# Editing a nanobody against an archaeal DUF3227 protein

An isoleucine on a helix marked this site, its hydrophobic side chain set among serines, glutamates and lysines. It belonged to the target, a DUF3227 domain-containing protein from a Desulfurococcaceae archaeon.

Target sequence, possibly a single domain: MSKPKSGKSLPPLTDIITMLEHISEARGVFYLNLFITCLAGYAVNLWLGGLISSEELRKYFSKLCEVLISESYELDKDVMEIVTTLGSDTITEATYDEIINKILMIFKDMP

Starting nanobody (VHH): QVQLQESGGGLVQPGGSLRLSCAASGTISSINYIGWYRQAPGKERELVASINSDGIIWYAESVEGRFTISRDNVKNTLYLQMNSLKPEDTAMYYCRDDTTKSWGQGTQVTVSS

The two are predicted to dock like this:
């Protein structure tokens, strides 16, 4: 299904990978988790608004997972679960409520 | 430093199955991510499947539904069950500890009629 052109889209994954390197080197694990959680929330919002397709979302996060794993980025369990769920072939409307709730719980638990 | 040794590769017909094993010399349960990579001739090494200490699993799109990764922490062994094998799966398969970036020696999988 085609979506309206809005000018909002997912950042190029190469930019995300560059940001991960900077955050990991300069800031540490807390900001790495925050960055990924915010990216996930933004992407889910684009998807719910019809601005990106579920196939775009899946491919983006599947590749992001590959990078996070192979470069050994340390993420909290709940953050990593969100990313893997978004990159899954099995993502459905039923799973996005679960993802939104997990994101909200992560933000509620932040110092 | 964990040492890794793969086994279980071989020659198999399309549609066949193989099970790869990766024996670790150290405590595998302390490894955050351990997984299987493959490299076909003339191609880059690619991550095929990975499992972390929390049991979160990732698969490459090309193998999802056909391959199953598992870990036995008692035996200190990582497995890759490969079903419905295709000629495109032909590659050298490597076990890797992604935490320490340590590689195994590799085991060849050849899918050919």
């Amino acid at each position: 299904m085609s979506k309206p052109k809005s000018g909002k889209s997912l950042p190029p994954l190469t930019d995300i990978i560059t940001m991960l390197e900077h955050i990991s080197e300069a800031r540490g694990v807390f900001y790495l988790n925050l960055f990924i959680t915010c990216l996930a929330g933004y992407a889910v919002n684009l998807w719910l608004g019809g601005l990106i397709s579920s196939e775009e979302l899946r491919k983006y996060f599947s590749k992001l997972c590959e990078v996070l794993i192979s470069e050994s980025y340390e993420l909290d369990k709940d953050v990593m679960e969100i990313v893997t769920t978004l990159g899954s072939d099995t993502i459905t409307e039923a799973t996005y409520d679960e993802i939104i709730n997990k994101i909200l719980m992560i933000f509620k638990d932040m110092p | 430093q964990v040492q890794l040794q793969e086994s279980g590769g071989g020659l198999v017909q399309p549609g066949g199955s193989l099970r790869l094993s990766c024996a670790a010399s150290g405590t595998i349960s302390s490894i955050n991510y351990i997984g299987w990579y493959r490299q076909a001739p003339g191609k880059e090494r690619e991550l095929v499947a990975s499992i972390n200490s929390d049991g979160i699993i990732w698969y490459a799109e090309s193998v999802e539904g056909r391959f199953t990764i598992s870990r036995d922490n008692v035996k200190n062994t990582l497995y890759l069950q490969m079903n419905s094998l295709k000629p495109e799966d032909t590659a050298m398969y490597y076990c890797r500890d992604d935490t320490t970036k340590s590689w195994g020696q590799g085991t060849q999988v050849t899918v050919s009629s």

Every structure and binding outcome here was a computer prediction, and none was measured. Residues were numbered sequentially along each chain, without an antibody numbering scheme.

At the start, the binder's Tyr33, Leu47, Ser50 and Trp58 gathered around the target's Ile69. The binder's CDR2 loop also reached the target's helical stretch from Lys77 to Thr84, while CDR3 met Ser70 and the loop residue Ser72. Each round was compared with the baseline, the best design up to that point.

## Round 1: binder positions 96 and 98

CDR3 received glutamine in place of Arg96 and leucine in place of Asp98. The arginine had hydrogen-bonded to the backbone of the target's Ser70, and the aspartate's backbone to the target's Ser72.

Applied to the baseline, the pair was predicted to strongly disfavor binding. No reliable pose emerged. Leucine may have suited these polar surroundings poorly, but the edits could not be separated.

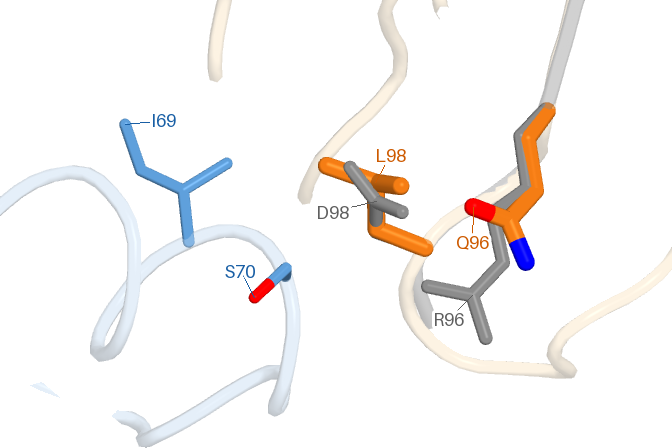
Leucine in place of Asp98 and glutamine in place of Arg96, overlaid on the earlier pose near target Ile69 and Ser70, with old side chains gray, new ones orange and target residues blue. In every panel, a dashed line is a polar contact in that particular model; a bond that most other predictions lack is treated as absent in the text.

## Round 2: binder positions 50 and 96

The edits were arginine in place of Ser50, which had rested against the target's Ile69 from CDR2, and proline in place of Arg96, the partner of the target's Ser70 backbone.

With both installed, the binder was predicted to be far inferior, and its placement became uncertain. Arginine might have crowded Ile69, or proline might have distorted the base of CDR3.

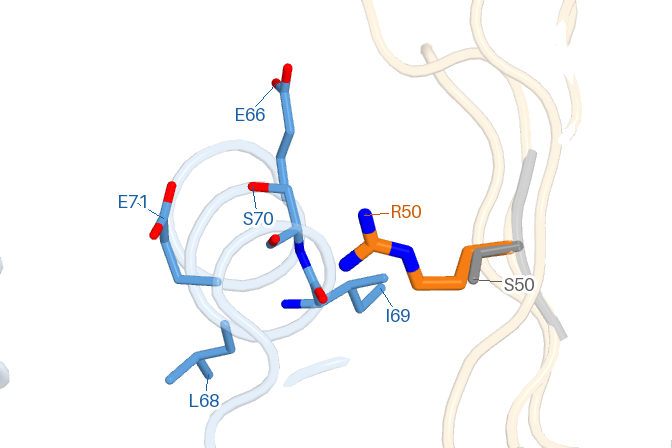
Arginine in place of Ser50, overlaid on the earlier pose, with target Glu66 and Leu68 through Glu71.

## Round 3: binder positions 33 and 54

This round put alanine in place of Tyr33 in CDR1 and glutamate in place of Asp54 in CDR2. The tyrosine had covered the target's Ile69 and Met80, and the aspartate had lain against its Lys77.

Against the baseline, the pair likely lost on predicted binding. The pose was unresolved. Glutamate kept the negative charge, so removing the ring from a hydrophobic patch seemed the likelier cause, though neither edit was isolated.

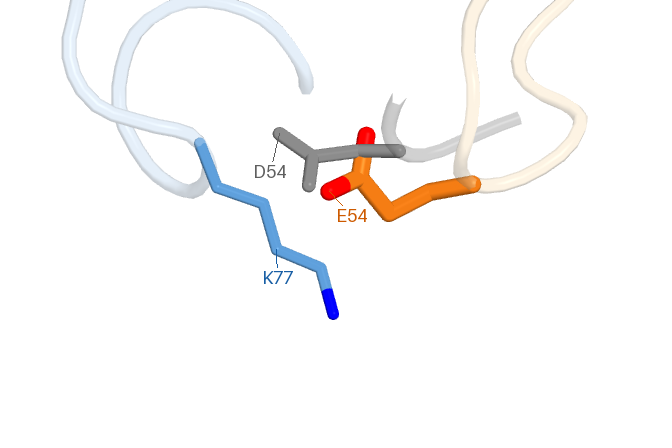
Glutamate in place of Asp54, with target Lys77.

## Round 4: binder positions 99 and 101

CDR3 took leucine in place of Thr99 and asparagine in place of Lys101. The old residues had only grazed the target's Ser72 and Glu71, respectively.

Applied together, these edits heavily disfavored predicted binding and left no dependable pose. Such light contacts did not explain the drop, although losing a positive charge near a glutamate could have contributed.

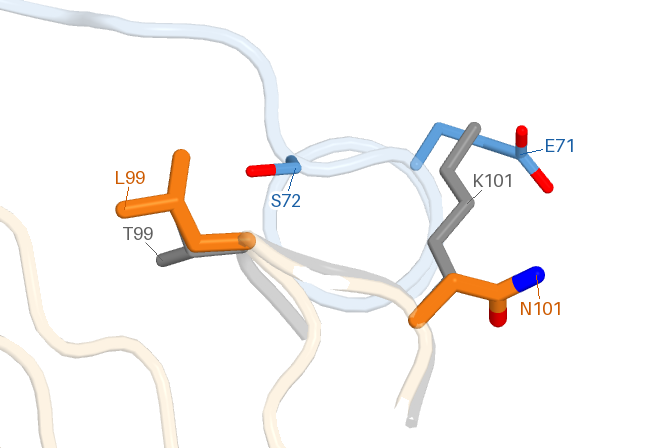
Leucine in place of Thr99 and asparagine in place of Lys101, overlaid on the earlier pose, with target Glu71 and Ser72.

## Round 5: binder position 99

The sole edit was phenylalanine in place of Thr99, at the fringe of the target's Ser72.

With phenylalanine installed, the binder was expected to be inferior. It could not be placed with confidence. The target's polar loop probably offered little to a large hydrophobic side chain, a reading that also fitted the earlier leucine.

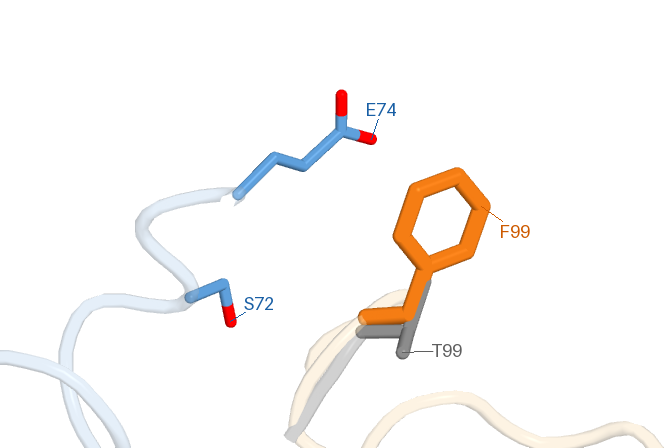
Phenylalanine in place of Thr99, with target Ser72 and Glu74.

## Round 6: binder position 98

Next came serine in place of Asp98, whose backbone had hydrogen-bonded to the target's Ser72.

Against the baseline, serine likely won on predicted binding, and it was carried forward. Ser98 hydrogen-bonded to the target's Ser72, and the binder's Asn32 gained a bond to the same residue. A neutral polar side chain may have sat more comfortably than a carboxylate near the target's acidic Glu71 and Glu74.

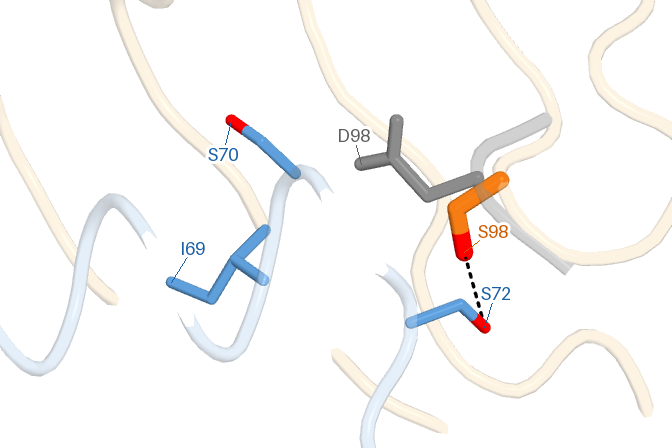
Serine in place of Asp98, with target Ile69, Ser70 and Ser72.

## Round 7: binder position 32

CDR1 received serine in place of Asn32, which had been bonded to the target's Ser72 and pressed against its Glu74.

Applied to the baseline, this edit was computed to disfavor binding sharply. No convincing pose remained. Serine was still polar, but perhaps too short to reach the loop or support CDR1 as the amide had.

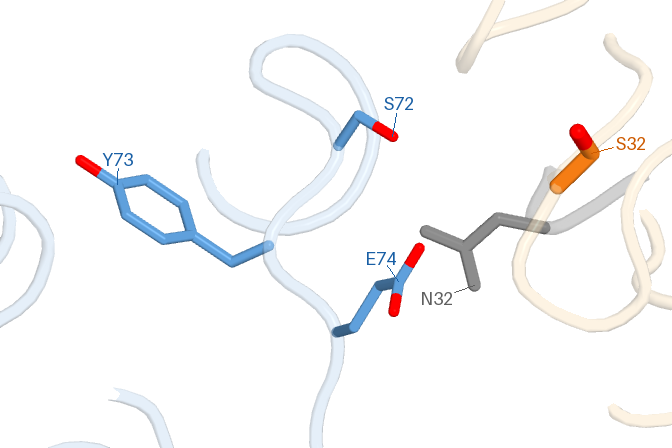
Serine in place of Asn32, overlaid on the earlier pose, with target Ser72, Tyr73 and Glu74.

## Round 8: binder positions 54 and 96

The variant carried serine in place of Asp54, the neighbor of the target's Lys77, and glutamate in place of Arg96, which had bonded to the target's Ser70 backbone.

With the pair installed, the modelled binder was far inferior and lacked a settled pose. One edit removed a negative charge beside a lysine and the other reversed a charge, leaving their separate effects unknown.

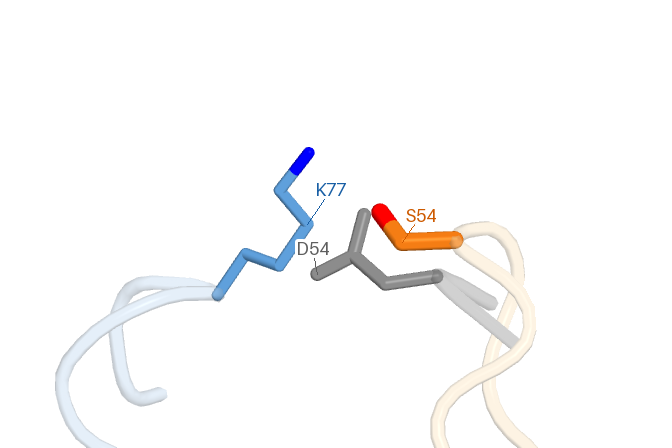
Serine in place of Asp54, with target Lys77.

## Round 9: binder position 52

This round tested serine in place of Asn52, a CDR2 residue that had just brushed the target's Met80.

Against the baseline, serine likely lost by a wide margin on predicted binding. No trustworthy pose appeared. The faint contact could not account for this; the asparagine may instead have helped shape CDR2.

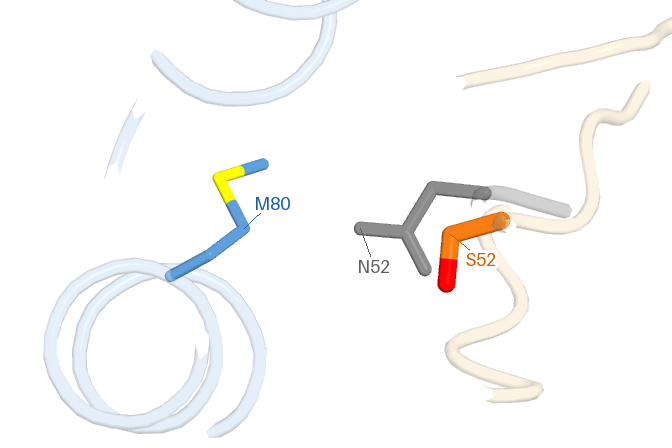
Serine in place of Asn52, with target Met80.

## Round 10: binder positions 33 and 58

The edits were methionine in place of Tyr33 and aspartate in place of Trp58. The tyrosine had contacted the target's Ile69, Ser72 and Met80, while the CDR2 tryptophan had lain across its Cys65, Glu66 and Ile69.

Applied to the baseline, the pair was predicted to disfavor binding severely. The complex became ill-defined. Both rings had left Ile69 at once, and a carboxylate had arrived near Glu66; either effect could have mattered.

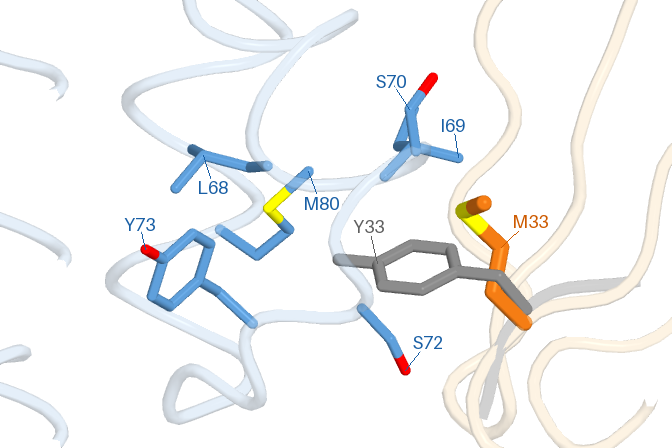
Methionine in place of Tyr33, overlaid on the earlier pose, with target Leu68, Ile69, Ser70, Ser72, Tyr73 and Met80.

## Round 11: binder positions 56 and 98

The binder took leucine in place of Ile56 and phenylalanine in place of Ser98. From CDR2, the isoleucine had nestled among the target's Lys77, Met80, Glu81 and Thr84; the serine had bonded to its Ser72.

With these installed, the binder was expected to be much inferior. Its orientation was uncertain. Leucine shifted a branch point, and phenylalanine brought nonpolar bulk to a polar spot, but neither could be singled out.

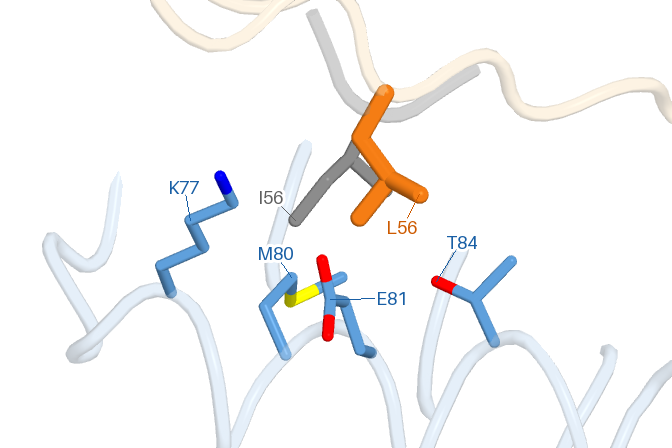
Leucine in place of Ile56, with target Lys77, Met80, Glu81 and Thr84.

## Round 12: binder position 50

The only edit was aspartate in place of Ser50, which had sat against the target's Ile69.

Against the baseline, aspartate likely lost heavily on predicted binding, with no clear pose. A larger, charged group was probably costly to bury beside isoleucine, as the earlier arginine may have been.

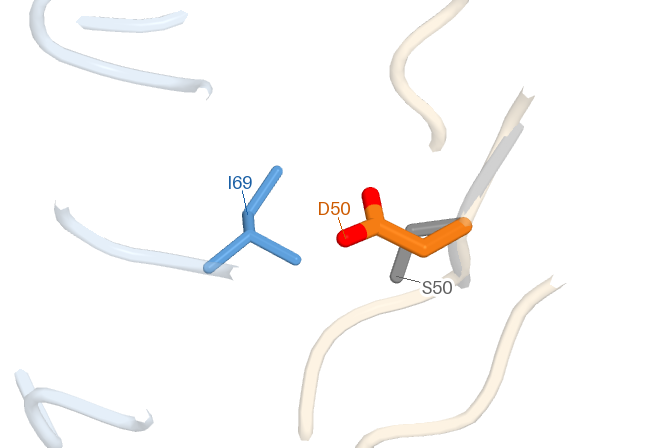
Aspartate in place of Ser50, overlaid on the earlier pose, with target Ile69.

## Round 13: binder positions 50 and 57

CDR2 received phenylalanine in place of Ser50, beside the target's Ile69, and valine in place of Ile57, which had scarcely reached the target's Thr84.

Applied jointly, the edits strongly disfavored predicted binding and gave no firm pose. Since a hydrophobic replacement had fared poorly too, space at position 50 seemed limited, although the valine could have contributed.

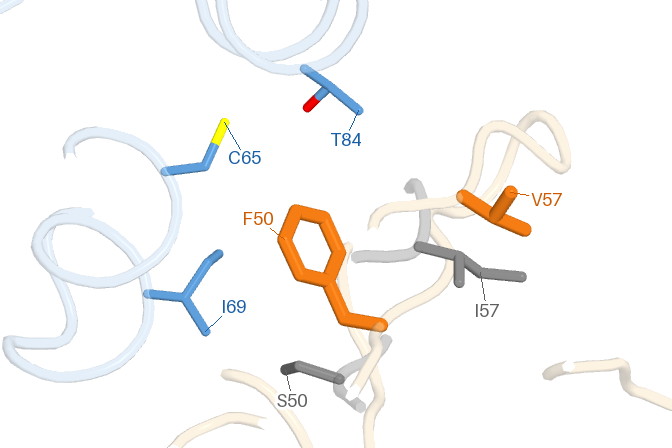
Phenylalanine in place of Ser50 and valine in place of Ile57, with target Cys65, Ile69 and Thr84.

## Round 14: binder positions 96 and 98

This round combined aspartate in place of Arg96 with asparagine in place of Ser98. The old residues had hydrogen-bonded to the target's Ser70 backbone and Ser72, respectively.

With both installed, the binder was predicted to be superior and became the baseline. Asp96 made no lasting target contact. Asn98 bonded to the backbone of the target's Ile69 and, through its own backbone, to Ser72, while the binder's Asn32 lost its Ser72 bond. The amide's reach plausibly helped, but credit belonged to the pair. Arg96 had evidently been replaceable in this setting.

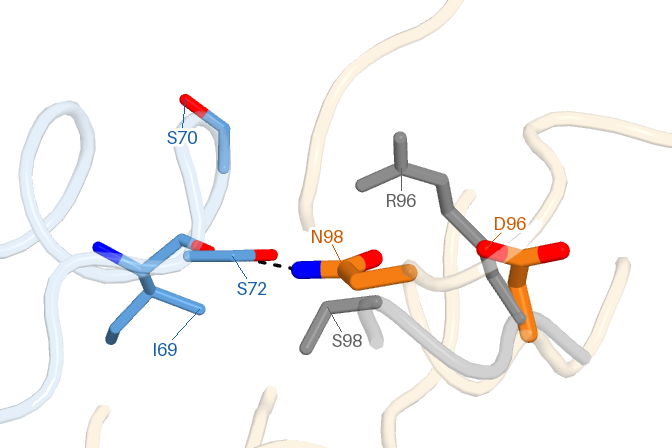
Asparagine in place of Ser98 and aspartate in place of Arg96, with target Ile69, Ser70 and Ser72.

## Round 15: binder position 33

The edit was asparagine in place of Tyr33. In this baseline, the tyrosine had leaned on the target's Ile69 and Ser72 and hydrogen-bonded to its Tyr73 backbone.

Against the baseline, asparagine likely lost by a large margin on predicted binding. Asn33 hardly reached Ile69, and the binder's Ile56 lost contact with the target's Lys77. A short polar side chain apparently could not replace the ring's broad surface.

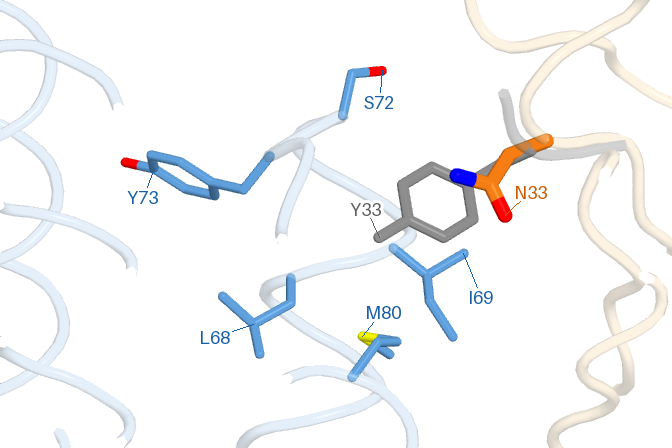
Asparagine in place of Tyr33, with target Leu68, Ile69, Ser72, Tyr73 and Met80.

## Round 16: binder position 33

Here the edit was tryptophan in place of Tyr33, again starting from contacts with the target's Ile69, Ser72 and Tyr73 backbone.

Applied to the baseline, tryptophan was predicted to favor binding, and it was kept. Trp33 spanned the target's Ile69 and Met80, and the binder's Lys101 gained a hydrogen bond to the target's Ser70 backbone. The binder's Asn32 and Ser50 eased away from Glu74 and Ile69, respectively. Covering the hydrophobic patch probably outweighed these losses and that of tyrosine's hydrogen bond.

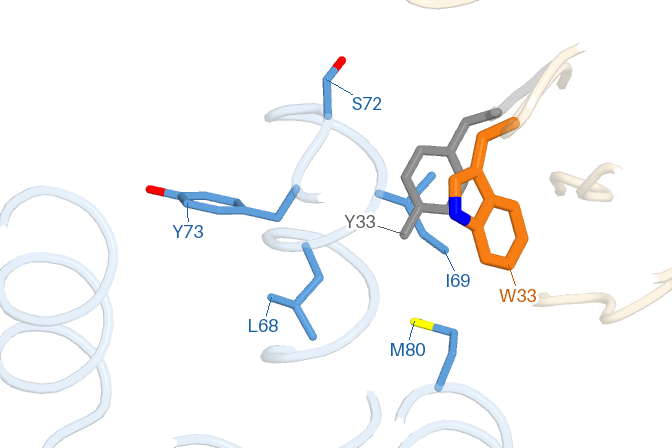
Tryptophan in place of Tyr33, with target Leu68, Ile69, Ser72, Tyr73 and Met80.

## Round 17: binder position 56

This round placed valine in place of Ile56, which had fitted against the target's Met80, Glu81 and Thr84.

With valine installed, the modelled binder was inferior. Val56 retained only the Thr84 contact. Being one carbon shorter, it presumably left a gap against the helix.

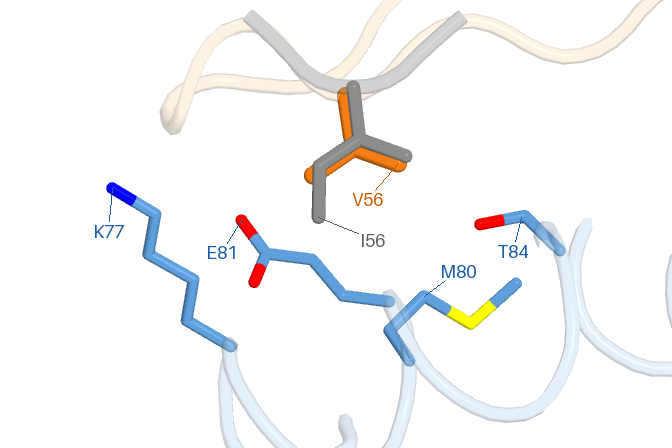
Valine in place of Ile56, with target Lys77, Met80, Glu81 and Thr84.

## Round 18: binder positions 50 and 98

The edits were aspartate in place of Ser50, by then only skimming the target's Ile69, and leucine in place of Asn98, which had bonded to the target's Ile69 backbone and Ser72.

Against the baseline, the pair likely lost badly on predicted binding. No credible pose formed. Aspartate had already been unfavorable alone, and leucine's side chain could not hydrogen-bond, so both may have contributed.

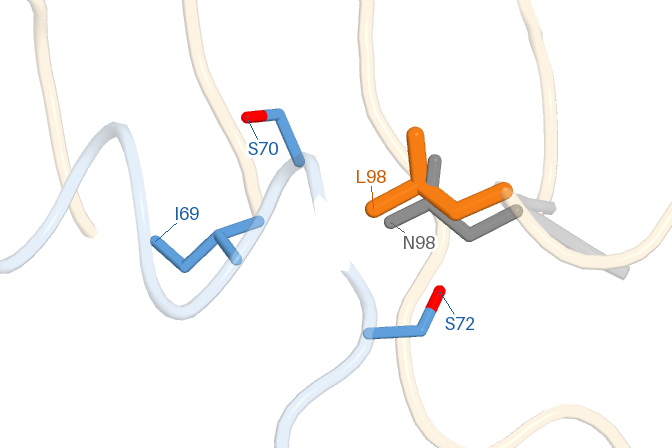
Leucine in place of Asn98, overlaid on the earlier pose, with target Ile69, Ser70 and Ser72.

## The final design

The best design came from round 16, with tryptophan in place of Tyr33, aspartate in place of Arg96 and asparagine in place of Asp98. It was predicted to bind far better than the start, with moderate confidence in the interface.

Final sequence: QVQLQESGGGLVQPGGSLRLSCAASGTISSINWIGWYRQAPGKERELVASINSDGIIWYAESVEGRFTISRDNVKNTLYLQMNSLKPEDTAMYYCDDNTTKSWGQGTQVTVSS

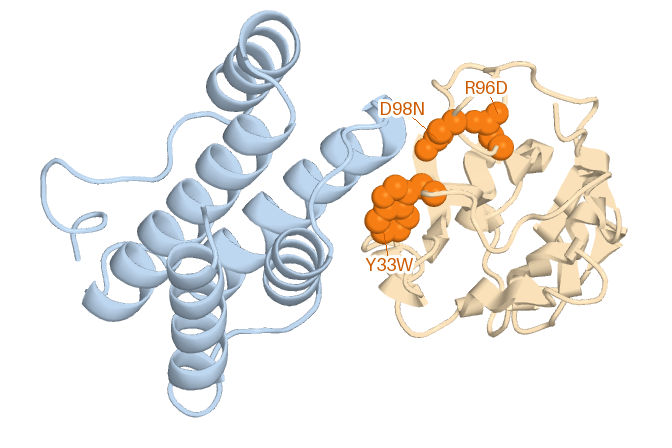
The whole final complex, with the target pale blue, the binder pale orange and side chains that differ from the start as orange spheres.

## What the target wanted

The predictions favored broad hydrophobic cover for the target's Ile69. The binder's Trp33 bridged it to Met80, while framework Leu47 and CDR2 Trp58 covered it along with Glu66. Trp58 also touched the target's Cys65 and bonded to its Ser62 backbone. At binder position 56, isoleucine met Met80, Glu81 and Thr84 more fully than valine.

Around this core, the predictions favored polar partners. Binder position 98 did best with a neutral hydrogen-bonding side chain, finally asparagine alongside Asp96, and Lys101 reached the target's Ser70 backbone. The binder's Asp54 lay by the target's Lys77, and framework Glu61 formed a salt bridge with its Arg58, though neither was tested alone.

The predictions argued against small side chains at binder position 33, charge or bulk at 50, serine at 32 or 52, and large hydrophobic residues at 99 and, judging only from paired edits, at 98.